# Designing a minibinder for an HxlR-type helix-turn-helix protein

The surface this binder covers is a largely hydrophobic patch of helices, edged by loops and charged side chains. It belongs to an HTH hxlR-type domain-containing protein from Pseudomonadota. Every structure and binding effect described here is computed, not measured.

Target sequence: MTKKVIEPSTRGSKTGRPIMVLFDILGRRWSMRILWELNQKSHTFNKLRRDCDNVSPSTLKLRLTELQEHNLVKHIGDEGYTLTPIGFELMDKISYLRDWADKWKTVS

Starting 81-residue binder: QEITAKEMIKLFSERNPEIKKYAEENEEEFLNGVEDFISDFDDMLENGEKEFDSDENALLVRLLAVELLLQELVEEIKKRQ

Each mutant is made from the running best, initially the starting design, and compared with it. Mutations are always in the binder.

1. With glutamine in place of Glu56 and isoleucine in place of Leu60, predicted binding comes out weaker than for the running best. Both sit in the binder's fourth helix. Gln56 still touches the target's Arg98 but cannot form the salt bridge, and Ile60 no longer reaches the target's Leu97. Either loss could be responsible.

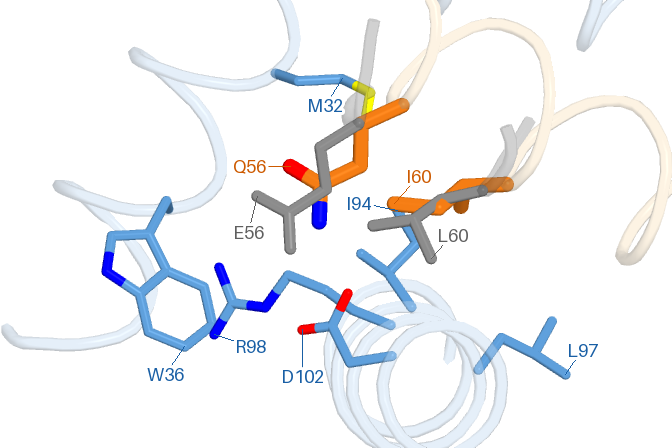
Isoleucine in place of Leu60 and glutamine in place of Glu56 near the target's Leu97 and Arg98, with old side chains gray, new ones orange and target residues blue. The close-ups each come from a single predicted structure, whose polar contacts are dashed; the discussion ignores those that don't recur across predictions.

2. Our model estimates that glutamine in place of Ile3 and arginine in place of Leu69 greatly diminish binding. Ile3, in the binder's N-terminal loop, rests on the target's Trp100 and Trp104, whereas polar glutamine finds no steady partner. Arg69 also brings a positive charge close to the target's Arg17, which probably adds repulsion.

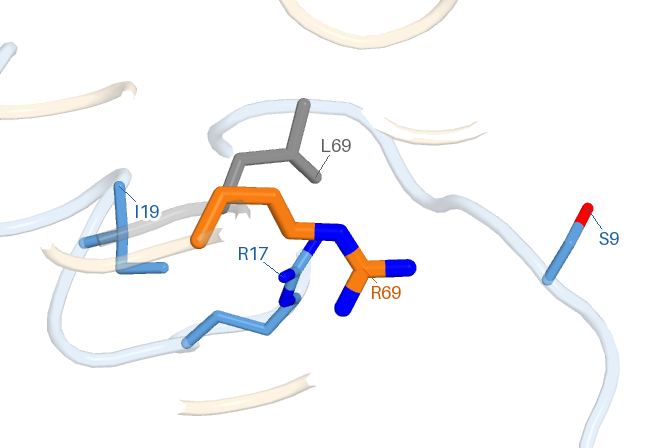
Arginine in place of Leu69, with the target's Arg17 and Ile19.

3. Checked in silico, histidine in place of Phe52 looks like a large downgrade. This loop phenylalanine lies against the target's Phe23, Leu26 and Gly27. Histidine holds no lasting contact, and the binder shifts position. As the only mutation, it suggests that a smaller, more polar ring cannot anchor the loop here.

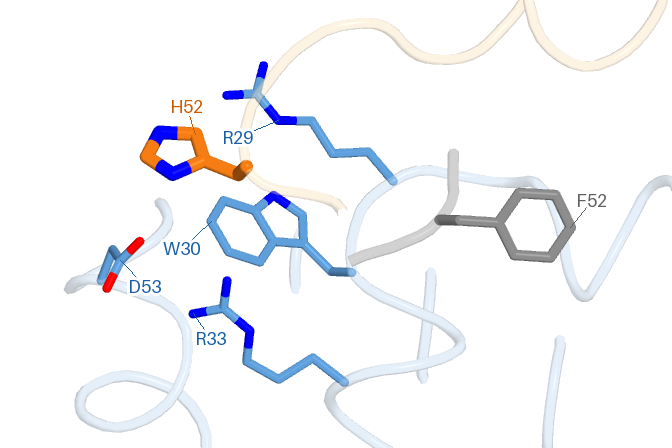
Histidine in place of Phe52, with the old binder laid onto the new pose near the target's Arg29, Trp30 and Arg33.

4. With proline in place of Leu60 and valine in place of Leu63, binding is predicted to be far weaker. No reliable complex emerges, so there are no new contacts to inspect. Both leucines cover the target's Leu97; proline may disrupt their helix, and valine has less reach.

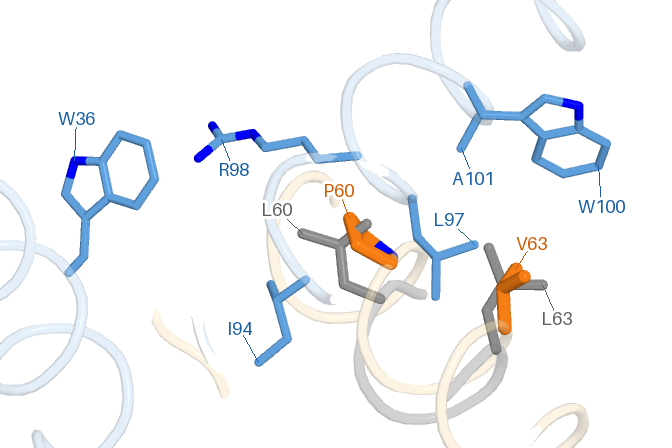
Proline in place of Leu60 and valine in place of Leu63, with the target's Ile94, Leu97 and Arg98.

5. Our model estimates that tyrosine in place of Phe12, tryptophan in place of Glu56 and glutamate in place of Leu60 sharply reduce binding. The binder's placement becomes uncertain. Glu60 would put a charge against the target's Ile94 and Leu97, and Trp56 cannot pair ionically with its Arg98. Tyr12 adds a hydroxyl near the same Leu97, and the effects cannot be separated.

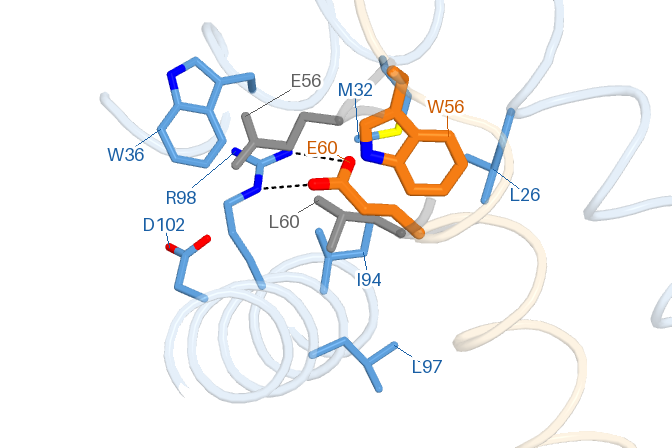
Glutamate in place of Leu60 and tryptophan in place of Glu56, with the target's Ile94, Leu97 and Arg98.

6. Aspartate in place of Glu67 and tryptophan in place of Glu72, checked in silico, look like a downgrade. These fourth-helix glutamates form salt bridges with the target's Lys93 and Arg17, respectively, and neither replacement keeps a steady contact. Aspartate retains the charge but is one carbon shorter, so length seems to matter too.

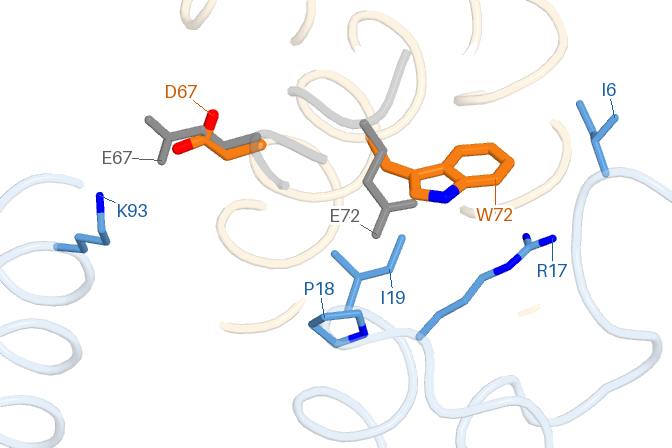
Tryptophan in place of Glu72 and aspartate in place of Glu67, with the target's Arg17 and Lys93.

7. With tyrosine in place of Phe12, aspartate in place of Glu49 and arginine in place of Ala65, predicted binding comes out much weaker. The prediction settles on no dependable arrangement. Ala65 sits against the target's Ile19, where a long, charged side chain may not fit. Glu49 only grazes the target, but neither it nor position 12 can be excluded.

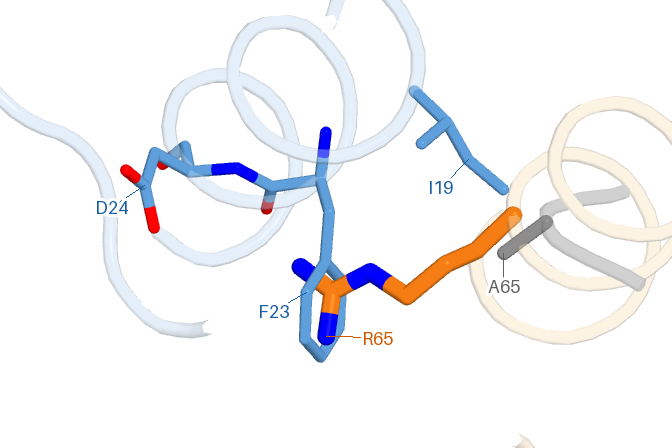
Arginine in place of Ala65, laid onto the earlier design's pose beside the target's Ile19, Phe23 and Asp24.

8. Our model estimates that tyrosine in place of Phe52 and threonine in place of Asp53 greatly diminish binding. It cannot place the binder convincingly. Tyrosine adds a polar group to the ring lying by the target's Phe23 and Leu26, while threonine may disturb the hydrogen bond from Asp53 to the backbone of the target's Trp30.

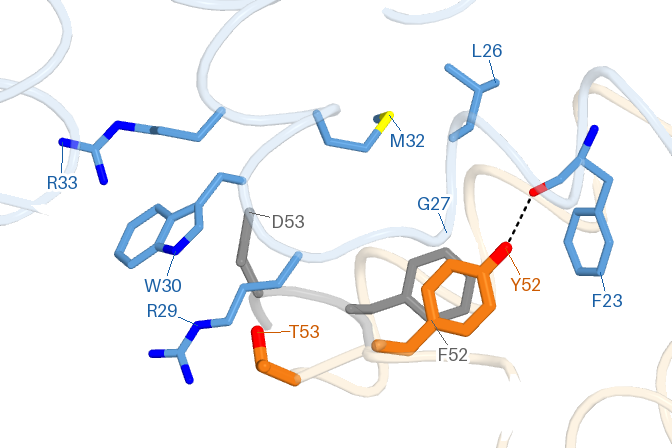
Tyrosine in place of Phe52 and threonine in place of Asp53, with the target's Phe23, Leu26 and Trp30.

9. Checked in silico, leucine in place of Gln1 and isoleucine in place of Leu11 look like a step down. Position 1 trades the target's Trp104 and Ser108 for Lys105. Ile11 still touches the target's Trp100, but the binder's Ile3 loses that ring and its Glu7 leaves the target's Trp104. Looser coverage of these tryptophans may outweigh new salt bridges elsewhere.

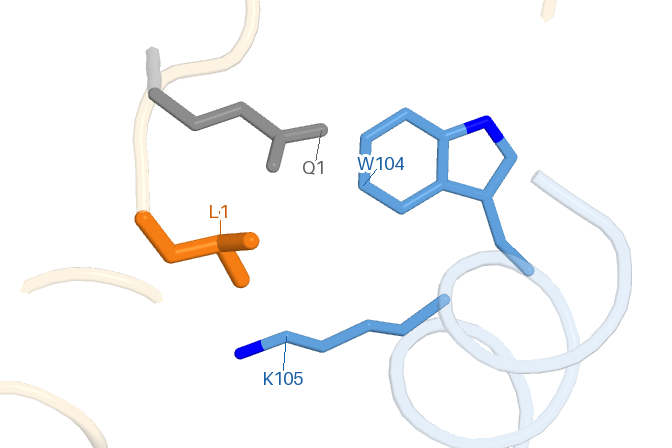
Leucine in place of Gln1, with the old binder laid onto the new pose near the target's Trp104 and Lys105.

10. With glutamine in place of Leu11, aspartate in place of Glu51 and isoleucine in place of Asp53, binding is expected to be far weaker. No trustworthy complex forms. Glutamine offers the target's Trp100 a less hydrophobic partner, and isoleucine has no side-chain group to hydrogen-bond with its Trp30 backbone. Asp51 could alter the loop, whose backbone pairs with the target's Gly27.

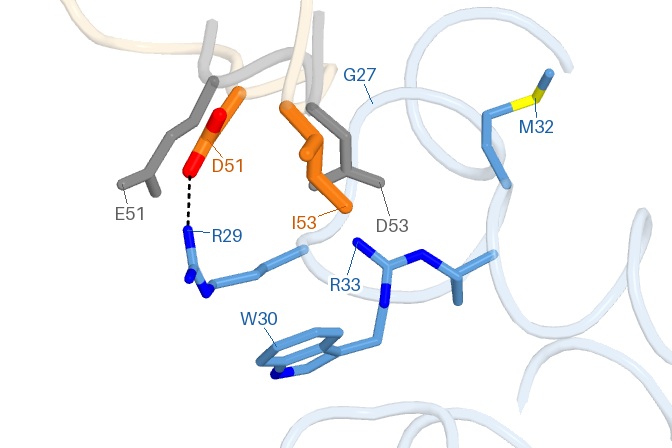
Aspartate in place of Glu51 and isoleucine in place of Asp53, with the target's Gly27, Arg29 and Trp30.

11. Our model estimates that proline in place of Ile3 boosts binding. Proline keeps the contacts with the target's Trp100 and Trp104, and the binder's Leu64 gains one with the target's Leu97. Proline rings stack well on aromatic faces and restrict backbone motion, either of which could explain the gain. This mutant becomes the running best.

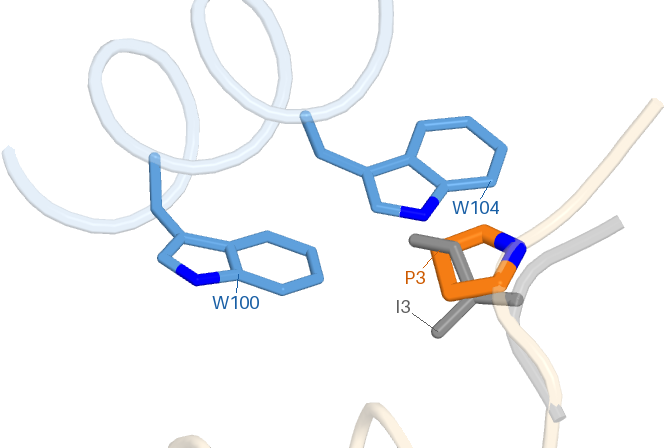
Proline in place of Ile3, with the target's Trp100 and Trp104.

12. Glycine in place of Glu2 and aspartate in place of Asn57, checked in silico, look like a large upgrade. Position 2 only brushes the target's Trp104, before and after. Asp57 stays against the target's Met32 and hydrogen-bonds to its Trp36, a bond Asn57 makes at the start but lacks in mutant 11. The binder's Leu60 now also touches that tryptophan. A carboxylate suits the indole NH, though glycine may contribute too. Both mutations carry forward.

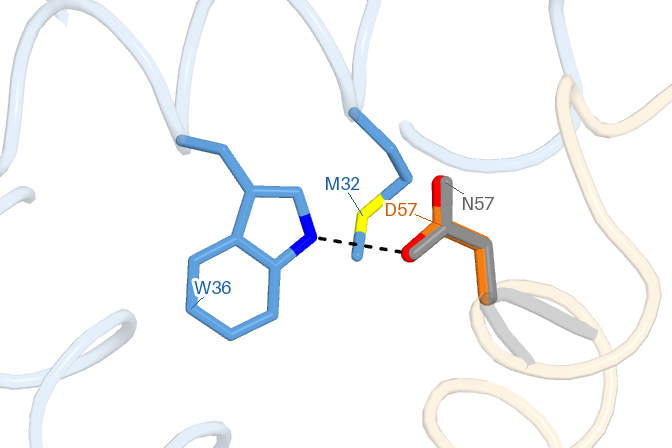
Aspartate in place of Asn57, with the target's Met32 and Trp36.

13. With tryptophan in place of Asp40 and tyrosine in place of Leu73, predicted binding comes out about equal to the running best. Trp40, in the third helix, gains packing against the target's Met20 and Phe23, while Tyr73 gives up most of leucine's contact with its Val5 and Ile6. The two may cancel, and neither is kept.

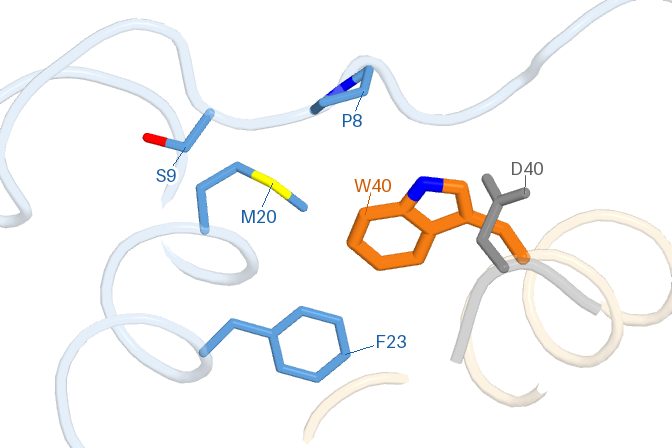
Tryptophan in place of Asp40, with the target's Met20 and Phe23.

14. Our model estimates that aspartate in place of Glu7, leucine in place of Lys50 and asparagine in place of Asp53 strengthen binding. Asp7 keeps a hydrogen bond to the target's Trp104. Leu50 gives up a salt bridge with the target's Asp24 but offers its Phe23 a fully nonpolar neighbor. Asn53 retains the bond to the target's Trp30 backbone and now also presses against that residue. The binder's third helix gains contacts with the target's Lys4, Val5 and Ile6. No single mutation can take the credit, and all three join the running best.

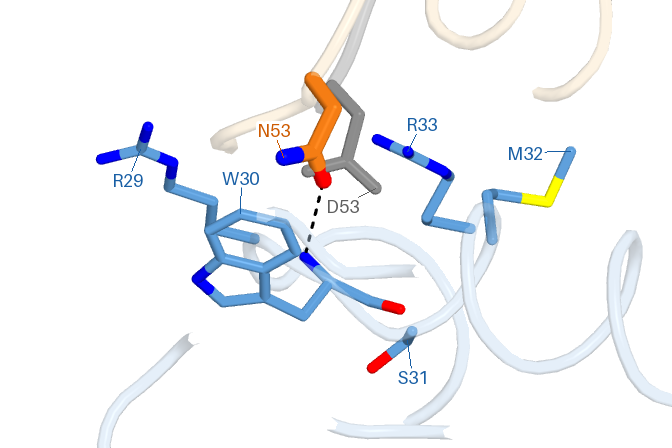
Asparagine in place of Asp53, with the target's Arg29, Trp30 and Arg33.

15. Checked in silico, phenylalanine in place of Leu11, valine in place of Leu64 and phenylalanine in place of Leu69 look like a downgrade. Both phenylalanines touch more of the target, but Val64 keeps only the target's Leu22, losing Lys93, Ile94 and Leu97. Added contact elsewhere apparently cannot make up for a gap in the middle.

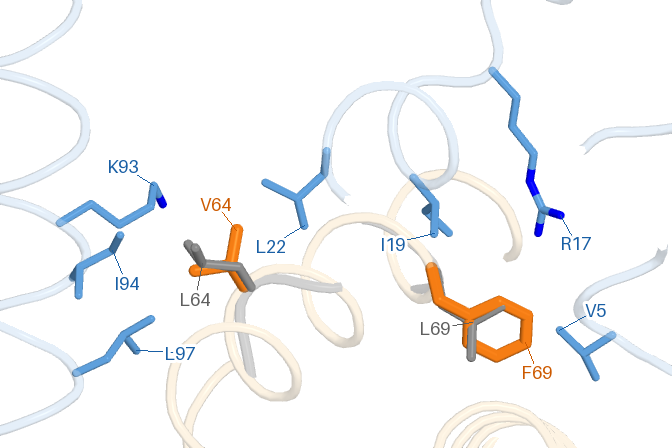
Valine in place of Leu64 and phenylalanine in place of Leu69, with the target's Ile19, Leu22, Ile94 and Leu97.

16. With lysine in place of Leu60, binding is predicted to be weaker. Lysine reaches the target's Met32 but loses its Trp36 and Leu97, and brings a like charge near its Arg98. The binder's Asp57 also loses its hydrogen bond to the target's Trp36. This lone mutation supports what the earlier combinations suggest: leucine's shape and nonpolar character suit this site.

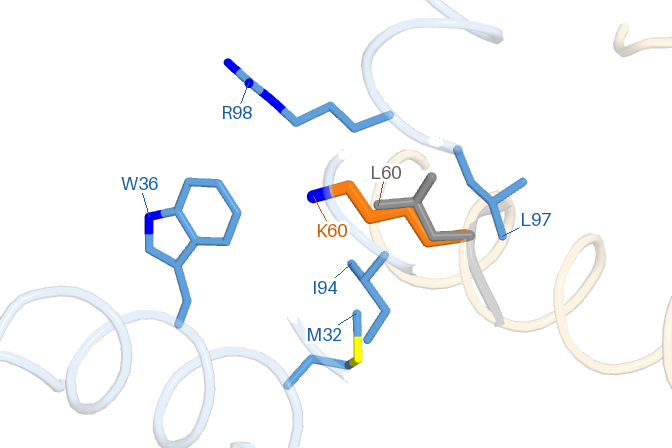
Lysine in place of Leu60, with the target's Trp36, Leu97 and Arg98.

17. Our model estimates that glycine in place of Glu51 leaves binding about unchanged. Side-chain packing on the target's Arg29 disappears, but backbone hydrogen bonds to its Gly27 and Arg29 persist, joined by one to Arg28. This position seems to work mainly through its backbone. The running best keeps glutamate.

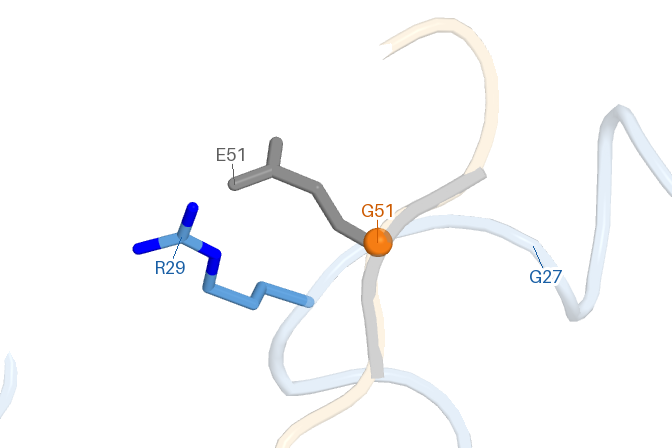
Glycine in place of Glu51, with the target's Gly27 and Arg29.

18. Glutamate in place of Lys6, phenylalanine in place of Leu11 and tyrosine in place of Leu50, checked in silico, look like a large downgrade. Position 6 has no steady contact either way, Phe11 stays on the target's Trp100, and Tyr50 adds a hydrogen bond to its Asp24. Elsewhere, the binder's Asp7 releases the target's Trp104, and its Phe37 leaves the target's Val5 and Ile6. These contacts do not readily explain so large a drop.

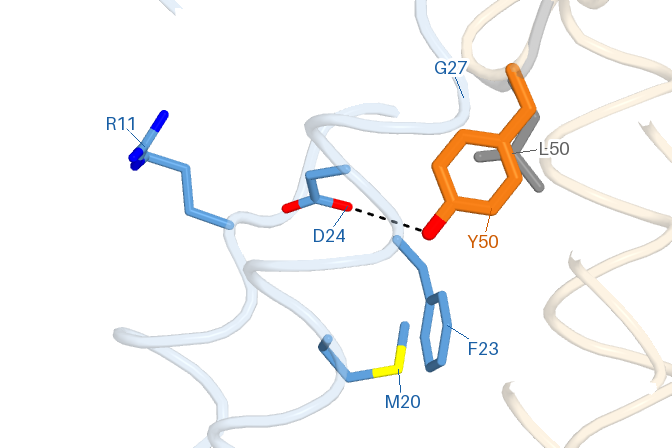
Tyrosine in place of Leu50, with the target's Phe23, Asp24 and Gly27.

The overall best is mutant 14, which carries Gly2, Pro3, Asp7, Leu50, Asn53 and Asp57. Its interface is modelled with confidence, and its predicted binding is far stronger than the starting design's.

Final binder: QGPTAKDMIKLFSERNPEIKKYAEENEEEFLNGVEDFISDFDDMLENGELEFNSDEDALLVRLLAVELLLQELVEEIKKRQ

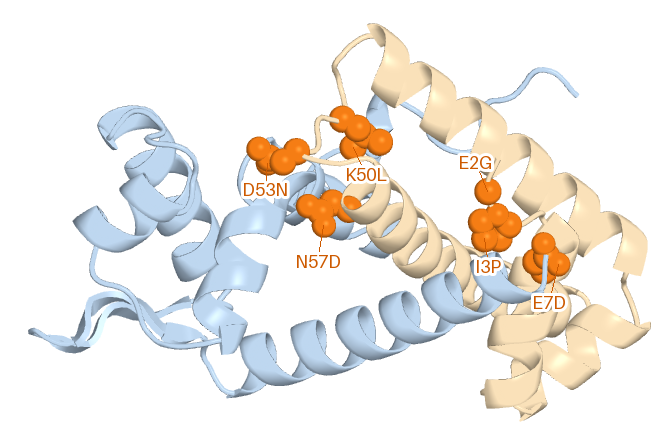
The final complex, with the target pale blue, the binder pale orange and side chains that differ from the start as orange spheres.

For this target, the predictions favor a hydrophobic center, with binder leucines at 60 and 64 covering the target's Ile94 and Leu97, and Phe52 and Leu50 beside its Gly27. They also favor partners for the target's tryptophans: Pro3 against Trp100 and Trp104, Leu11 against Trp100, and hydrogen bonds from Asp7 to Trp104, Asn53 to the Trp30 backbone and Asp57 to Trp36. At the rim, they favor binder glutamates at 56, 67 and 72, facing the target's Arg98, Lys93 and Arg17, while position 51 mainly supplies backbone bonds.

The predictions argue most directly against histidine at binder position 52 and lysine at 60. Evidence from combined mutations also cautions against shortening the central leucines, crowding Ala65 or placing a positive charge near the target's Arg17.